# Nanobody edits at the interface with FAM136A

The target was Protein FAM136A: MAEEQQNRLQNAIDTMVKSLERDNIRKMQGKMFRCSAQCCEDNGASMQQVHHCIERCHTPLAQAQSLVTNELERFQNRLARCTMHCNDKAKDSFDSGSKEAQVKAQLEGCVIKCAEEHMNLIPSMTKKLKDALAQADK

The starting nanobody, numbered sequentially along its chain, was: QVQLQESGGGLVQAGGSLRLSCAGSGRGFGYMPSAWFRQAPGKEREFVSSIKPFGGSPVYRDSVKGRFTIARDNAANAVYLQMNSLKPEDTAVYYCAAYDKLFGKRYWGQGTQVTVSS

Backbone model:
Amino acid sequence: MAEEQQNRLQNAIDTMVKSLERDNIRKMQGKMFRCSAQCCEDNGASMQQVHHCIERCHTPLAQAQSLVTNELERFQNRLARCTMHCNDKAKDSFDSGSKEAQVKAQLEGCVIKCAEEHMNLIPSMTKKLKDALAQADK
Amino acid sequence: QVQLQESGGGLVQAGGSLRLSCAGSGRGFGYMPSAWFRQAPGKEREFVSSIKPFGGSPVYRDSVKGRFTIARDNAANAVYLQMNSLKPEDTAVYYCAAYDKLFGKRYWGQGTQVTVSS
């Protein structure tokens, strides 16, 4: 059923997001806070210099957040294009005179295939993201 | 099924502050963009602020920029709205929302009342 595949895909992405936060983002957030605290220890710095220092400390974390968000959006858009193609094929079948029950079964099967194919991409996407986050953390 | 529960509303004097919390649960909340909407009596529900997963790219309604800050804590599955310099015009029921872009579904919380007195 398409609902079961939706749940599996949601759970897999949720697991990936939790792993990226625990293993990568949280560590970078800790570094950002320590960096910011050091900015505040320079008694000779102007108010503007301290602010600028703290802003620089936030850059690696902001880049990491953008990397994850951008990859998630790319994945979501790929899946959306896949399911939109399924809807187009179902509409063509309906317009060609296929029975409604047959069209619904065709649509469901197509959407399940989209979900399964995109499920298979999650391990490589997770590795790509972890590698990119590890590199950004240098 | 994503479930959302708001908290932190209440009565506050103009110029005061409140912090709203939204606890999210269910499959997929962690990858969904989140938002706050509000609805004053007799008015349409309106956008207040949104934030992408992992806290990037917050967006604000013009009338709340500089006063409201949205934040996301993925470890806690929570979204926050810090509301400062509150005005009577901010009086509304505030709703947390999450959007599952994968399946085109939007989820809503039950809302929390914010009342700003002069």
């Amino acid at each position: 059923m398409a609902e079961e595949q939706q749940n599996r895909l949601q759970n897999a992405i949720d697991t990936m997001v939790k792993s990226l936060e625990r293993d990568n983002i949280r560590k970078m957030q800790g570094k950002m806070f320590r960096c910011s605290a050091q900015c505040c220890e320079d008694n000779g710095a102007s108010m503007q210099q301290v602010h600028h220092c703290i802003e620089r400390c936030h850059t690696p974390l902001a880049q990491a957040q953008s990397l994850v968000t951008n990859e998630l959006e790319r994945f979501q858009n790929r899946l959306a294009r896949c399911t939109m193609h399924c809807n187009d094929k179902a509409k063509d079948s309906f317009d060609s005179g296929s029975k409604e029950a047959q069209v619904k079964a065709q649509l469901e099967g197509c959407v399940i295939k989209c979900a399964e194919e995109h499920m298979n991409l999650i391990p490589s996407m997770t590795k790509k993201l972890k590698d990119a986050l590890a590199q950004a953390d240098k | 099924q994503v479930q959302l529960q708001e908290s932190g509303g209440g009565l506050v004097q103009a110029g005061g502050s409140l912090r709203l919390s939204c606890a999210g649960s269910g499959r997929g909340f962690g990858y969904m963009p989140s938002a706050w909407f509000r609805q004053a009596p007799g008015k349409e529900r309106e956008f207040v602020s949104s934030i992408k997963p992992f806290g990037g790219s917050p967006v604000y309604r013009d009338s709340v920029k500089g006063r409201f800050t949205i934040a996301r804590d993925n470890a806690a599955n929570a979204v926050y709205l810090q509301m400062n310099s509150l005005k009577p015009e901010d009086t509304a029921v505030y709703y947390c929302a999450a959007y599952d872009k994968l399946f085109g579904k939007r989820y809503w919380g039950q809302g929390t009342q914010v009342t700003v007195s002069s």

All structures and binding outcomes here were computed rather than measured.

## L102->F

Variant L102->F, scored against the target, showed a predicted loss in affinity. In the binder's CDR3, L102 had rested against target F75, Q76 and L79. Phenylalanine gave no reliable pose, perhaps because its rigid ring needed more room. The starting design remained the current lead.

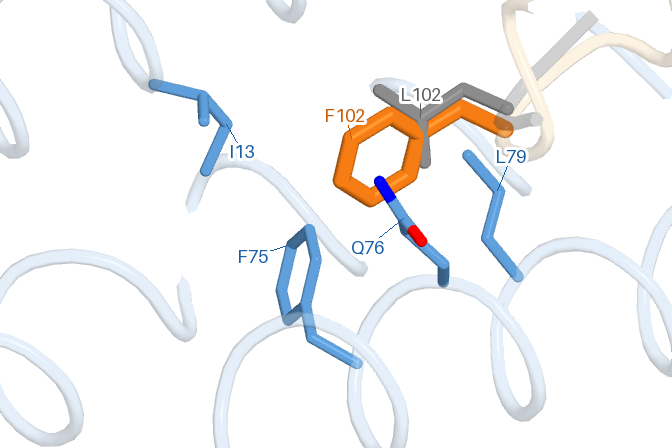
L102->F is shown beside target I13, F75, Q76 and L79, with the old side chain gray, the new one orange and target residues blue. In every panel, a dashed line is a polar contact in that particular model; the text follows the consensus of the predictions, so the two can differ.

## K105->Y

It would seem that K105->Y left predicted affinity lower, and it was dropped. This CDR3 lysine had only grazed target Q6, too little contact to explain why the tyrosine variant could not be placed with confidence.

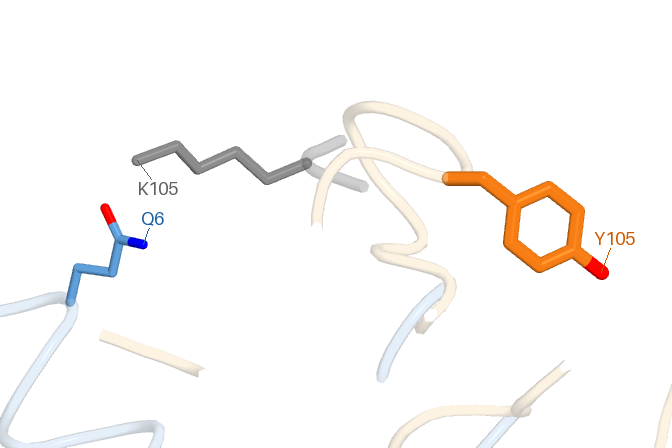
K105->Y is shown near target Q6, with the variant laid onto the earlier design's pose.

## K101->Y

Our model estimated that K101->Y did not appreciably change binding. In CDR3, K101 had leaned against target Q76, whereas tyrosine found no lasting partner and the binder adopted a different pose. The current lead stood.

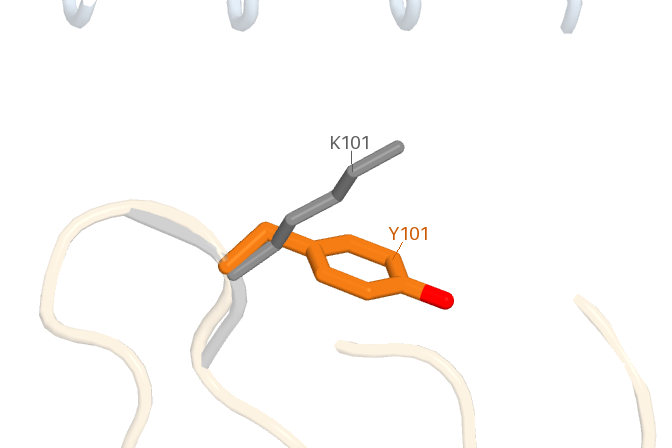
K101->Y is shown with the old binder laid onto the new pose and no target residue close enough to draw.

## L102->H

Variant L102->H registered a computed loss in affinity and was discarded. Like phenylalanine, histidine left the pose uncertain. A polar ring thus did no good where leucine had met target F75, Q76 and L79, suggesting a problem of shape.

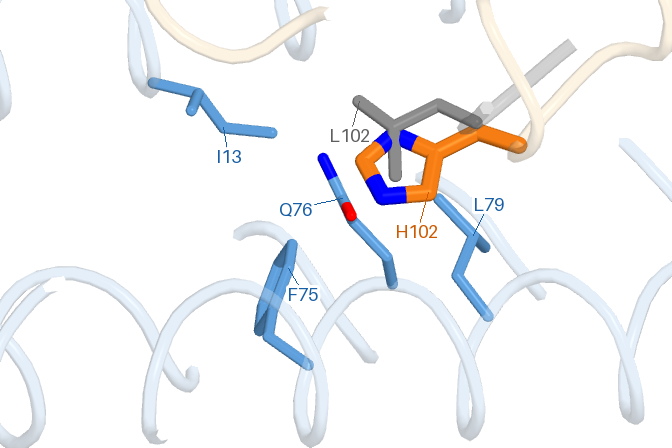
L102->H is shown beside target I13, F75, Q76 and L79.

## G56->V

G56->V appeared to leave predicted affinity much higher. The CDR2 glycine had only brushed target Q65, whereas valine nestled against Q65 and T69, plausibly covering helix surface that had been exposed. Elsewhere, binder F103 gained contact with target L9, while binder G30 lost its backbone hydrogen bond to target D14. This variant became the current lead.

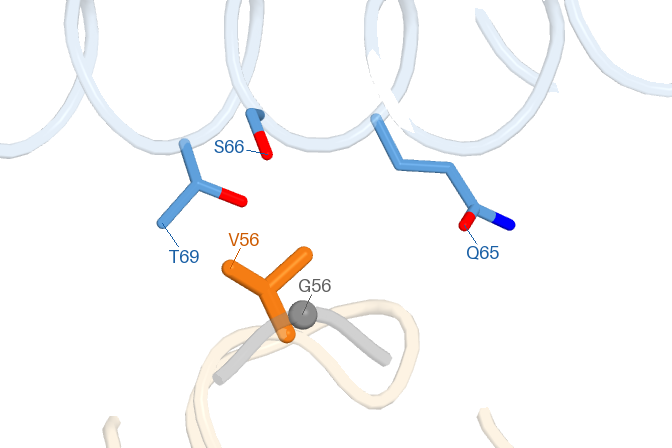
G56->V is shown beside target Q65, S66 and T69.

## K52->M

Our model estimated that K52->M greatly diminished binding, so lysine stayed. In CDR2, K52 had lain against target T69 and E73, forming a salt bridge with the latter. Methionine, similarly long but uncharged, retained only T69. Binder K101 took up a salt bridge to E73 and binder F54 made a backbone hydrogen bond to target Q65, but these apparently could not replace the original charge pair.

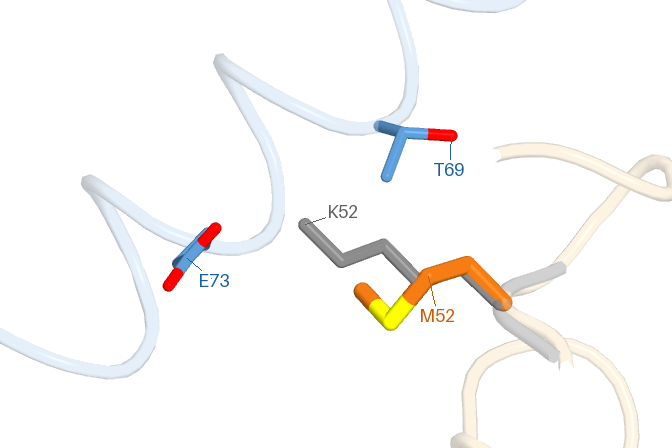
K52->M is shown beside target T69 and E73.

## P53->W

Variant P53->W suffered a large predicted loss in affinity and was set aside. The backbone of this CDR2 proline had hydrogen-bonded to target T69, and with tryptophan no dependable pose emerged. The bulky indole may have crowded the helix, or the loop may have needed proline's rigidity.

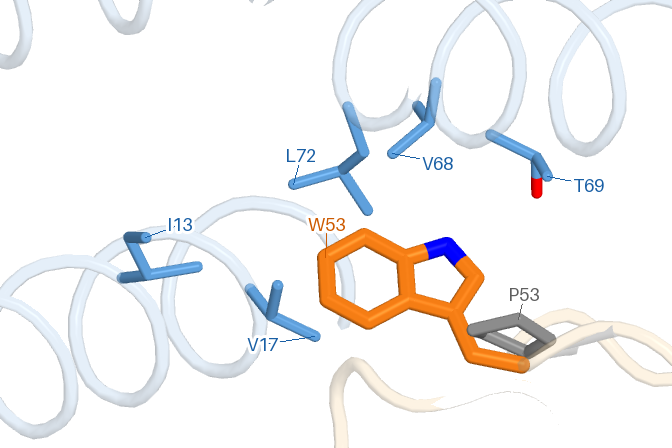
P53->W is laid onto the earlier design's pose, beside target I13, V17, V68, T69 and L72.

## K105->R

It would seem that K105->R left modelled affinity about where it was. Lysine had lacked a stable contact in the current lead, while arginine hydrogen-bonded to target Q6, and binder Y31 gained contact with target L72. The new bond, possibly exposed to water, seemed to add little, and the edit was not kept.

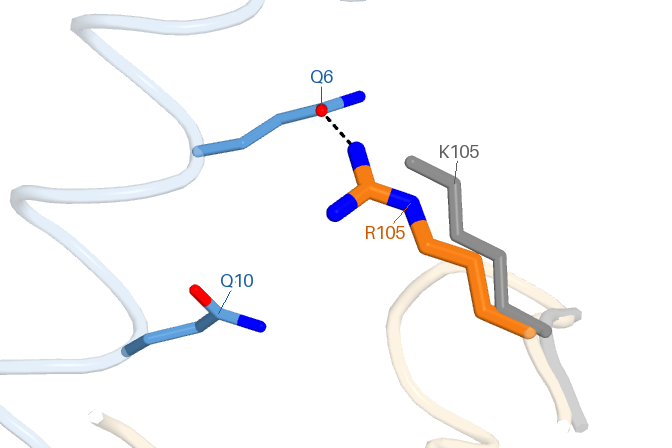
K105->R is shown near target Q6 and Q10.

## L102->G

Our model estimated that L102->G greatly boosted binding. Leucine's contacts with target F75, Q76 and L79 gave way to a backbone hydrogen bond from G102 to target T83. Binder Y31 gained contacts with target D14 and L72, and binder D100 hydrogen-bonded to target Q76. Binder K101 and F103 lost their packing against target Q76 and Q10, respectively.

Removing the side chain probably let CDR3 settle more favorably against the helix, consistent with the earlier results for rings here. The variant, carrying V56 and G102, became the current lead.

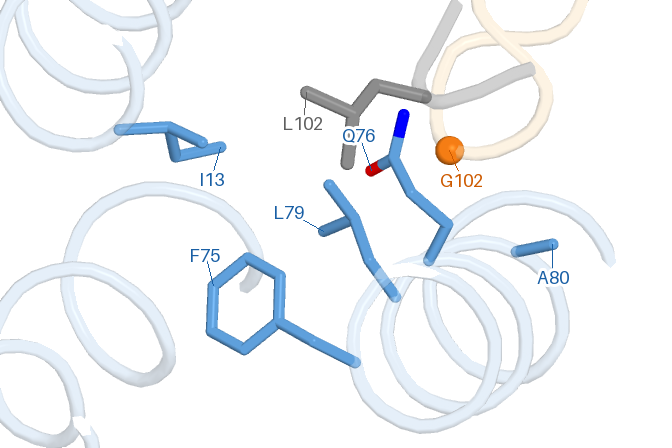
L102->G is shown beside target I13, F75, Q76, L79 and A80.

## G102->V

Variant G102->V showed a large computed loss in affinity, so glycine was retained. Valine touched target Q76 and L79 but gave up the backbone bond to T83. Binder F103 slipped from target L79 back toward Q10, and the contacts of binder Y31 with target D14 and binder D100 with target Q76 disappeared. Even a small branched side chain seemed to undo the arrangement glycine allowed.

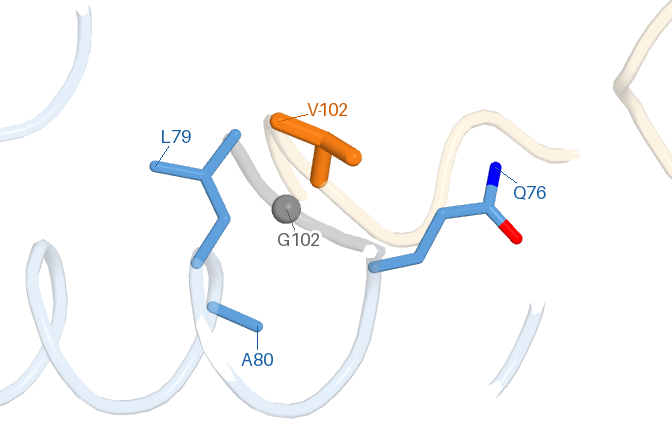
G102->V is shown beside target Q76, L79 and A80.

## Y31->H

Y31->H appeared to leave predicted affinity essentially unchanged. In CDR1, tyrosine had covered target Q10, I13, D14 and L72. The smaller histidine lost L72 but added hydrogen bonds to Q10 and D14. Contacts also shifted elsewhere: binder G102 bonded to target Q76 as binder D100 released it, and binder F54 left target I25. Gains and losses may have cancelled, and the current lead kept tyrosine.

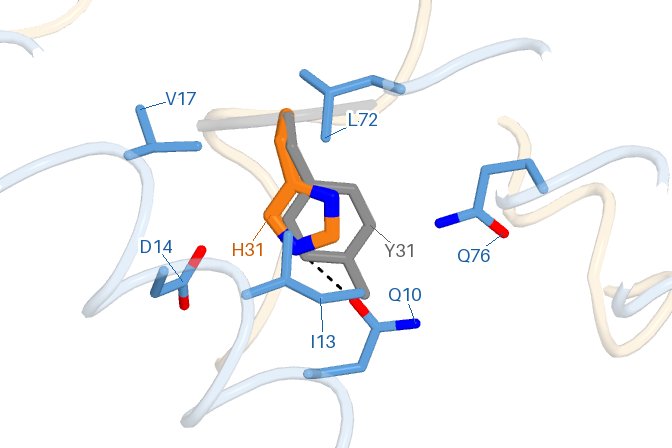
Y31->H is shown beside target Q10, I13, D14, V17, L72 and Q76.

## F103->L

Our model estimated that F103->L made little difference to binding. This CDR3 phenylalanine had reached target Q6, L9, L79, T83, V111 and A115, a largely hydrophobic patch. Leucine met only Q6, Q10 and L79, and the contacts did not explain why that reduction was tolerated. Phenylalanine was retained.

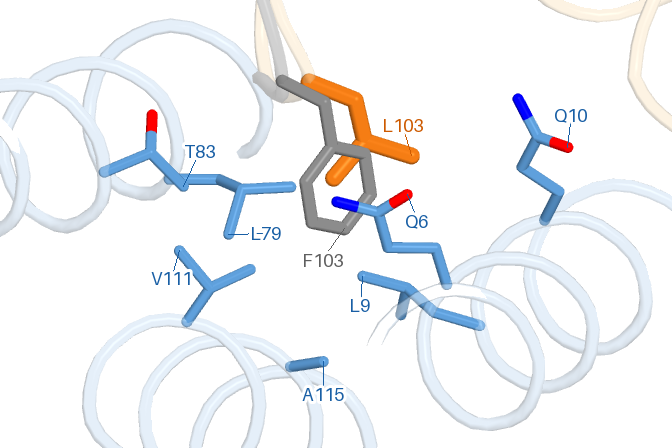
F103->L is shown beside target Q6, L9, Q10, L79, T83, V111 and A115.

## G102->D

Variant G102->D incurred a large predicted loss in affinity and was rejected. Where glycine had bonded to target T83 through its backbone, aspartate yielded no trustworthy pose. It probably brought unwanted bulk, as the other side chains had, along with a charge ill suited to the surface around target L79.

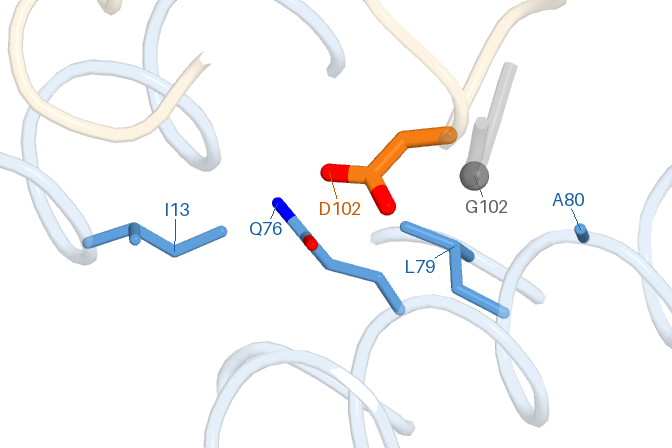
G102->D is shown beside target I13, Q76, L79 and A80.

## K105->R in the V56/G102 background

It would seem that K105->R again left modelled affinity where it was. Lysine now hydrogen-bonded to target Q6 itself, and arginine simply reproduced that bond. The current lead was unchanged.

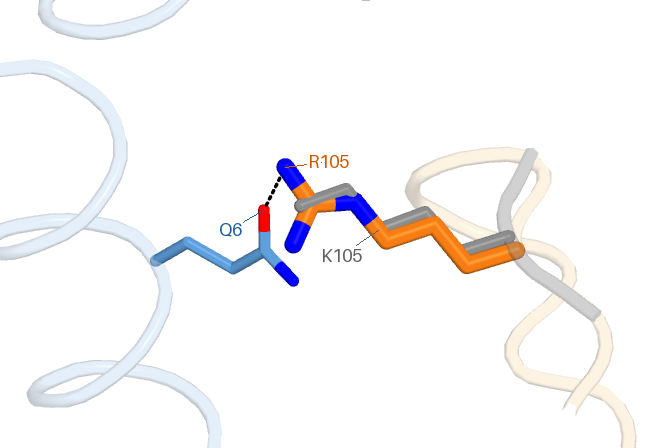
K105->R is shown near target Q6.

## K101->H

Our model estimated that K101->H did not noticeably change binding, and it was not carried forward. Histidine preserved lysine's hydrogen bond to target N77 and added packing against Q76, N77 and A80. Binder Y31 meanwhile lost contact with target D14, which may have offset the gain.

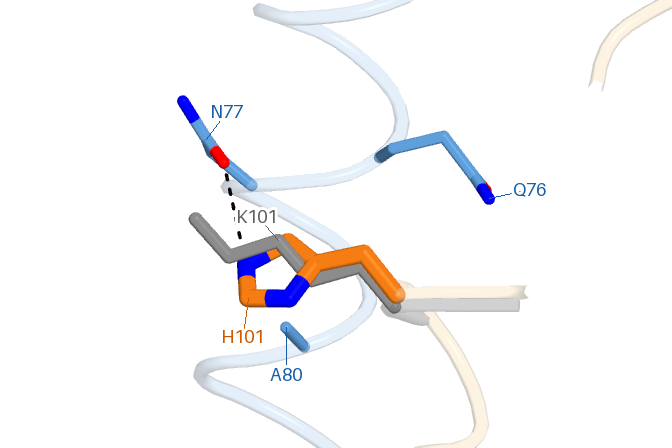
K101->H is shown beside target Q76, N77 and A80.

## The final design and what the target wants

The best design combined G56->V with L102->G, had a confidently modelled interface, and was predicted to bind far better than the starting nanobody.

Its sequence was: QVQLQESGGGLVQAGGSLRLSCAGSGRGFGYMPSAWFRQAPGKEREFVSSIKPFGVSPVYRDSVKGRFTIARDNAANAVYLQMNSLKPEDTAVYYCAAYDKGFGKRYWGQGTQVTVSS

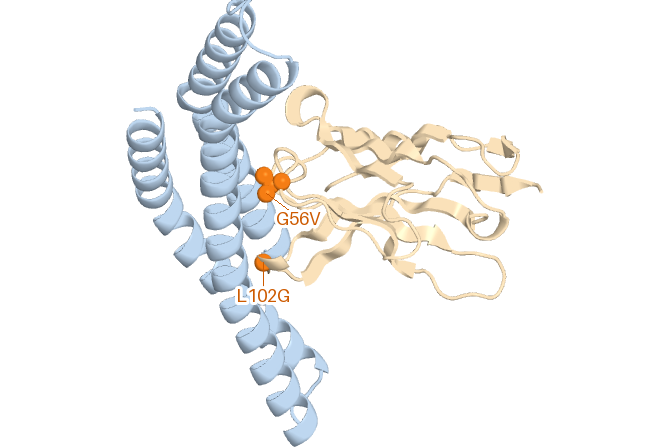
The whole final complex is shown with the target pale blue, the binder pale orange and side chains differing from the start as orange spheres.

In the binder's CDR2, the predictions favored a positive charge at 52 facing target E73, proline at 53 beside T69, and a compact hydrophobic side chain at 56 against Q65 and T69. In CDR3 they favored glycine at 102, with its backbone bonded to target T83. Binder R27, F54 and D100 also contributed contacts but were never varied.

Other binder positions were more permissive. Tyrosine or histidine served at 31 against target Q10, I13 and D14, and phenylalanine or leucine at 103 near target L79. Lysine or arginine suited 105, while 101 accepted histidine or, with a changed pose, tyrosine.

The predictions argued against removing the charge at 52, placing tryptophan at 53 or tyrosine at 105, and using any of the tested side chains at 102, where leaving room appeared to matter more than adding contact.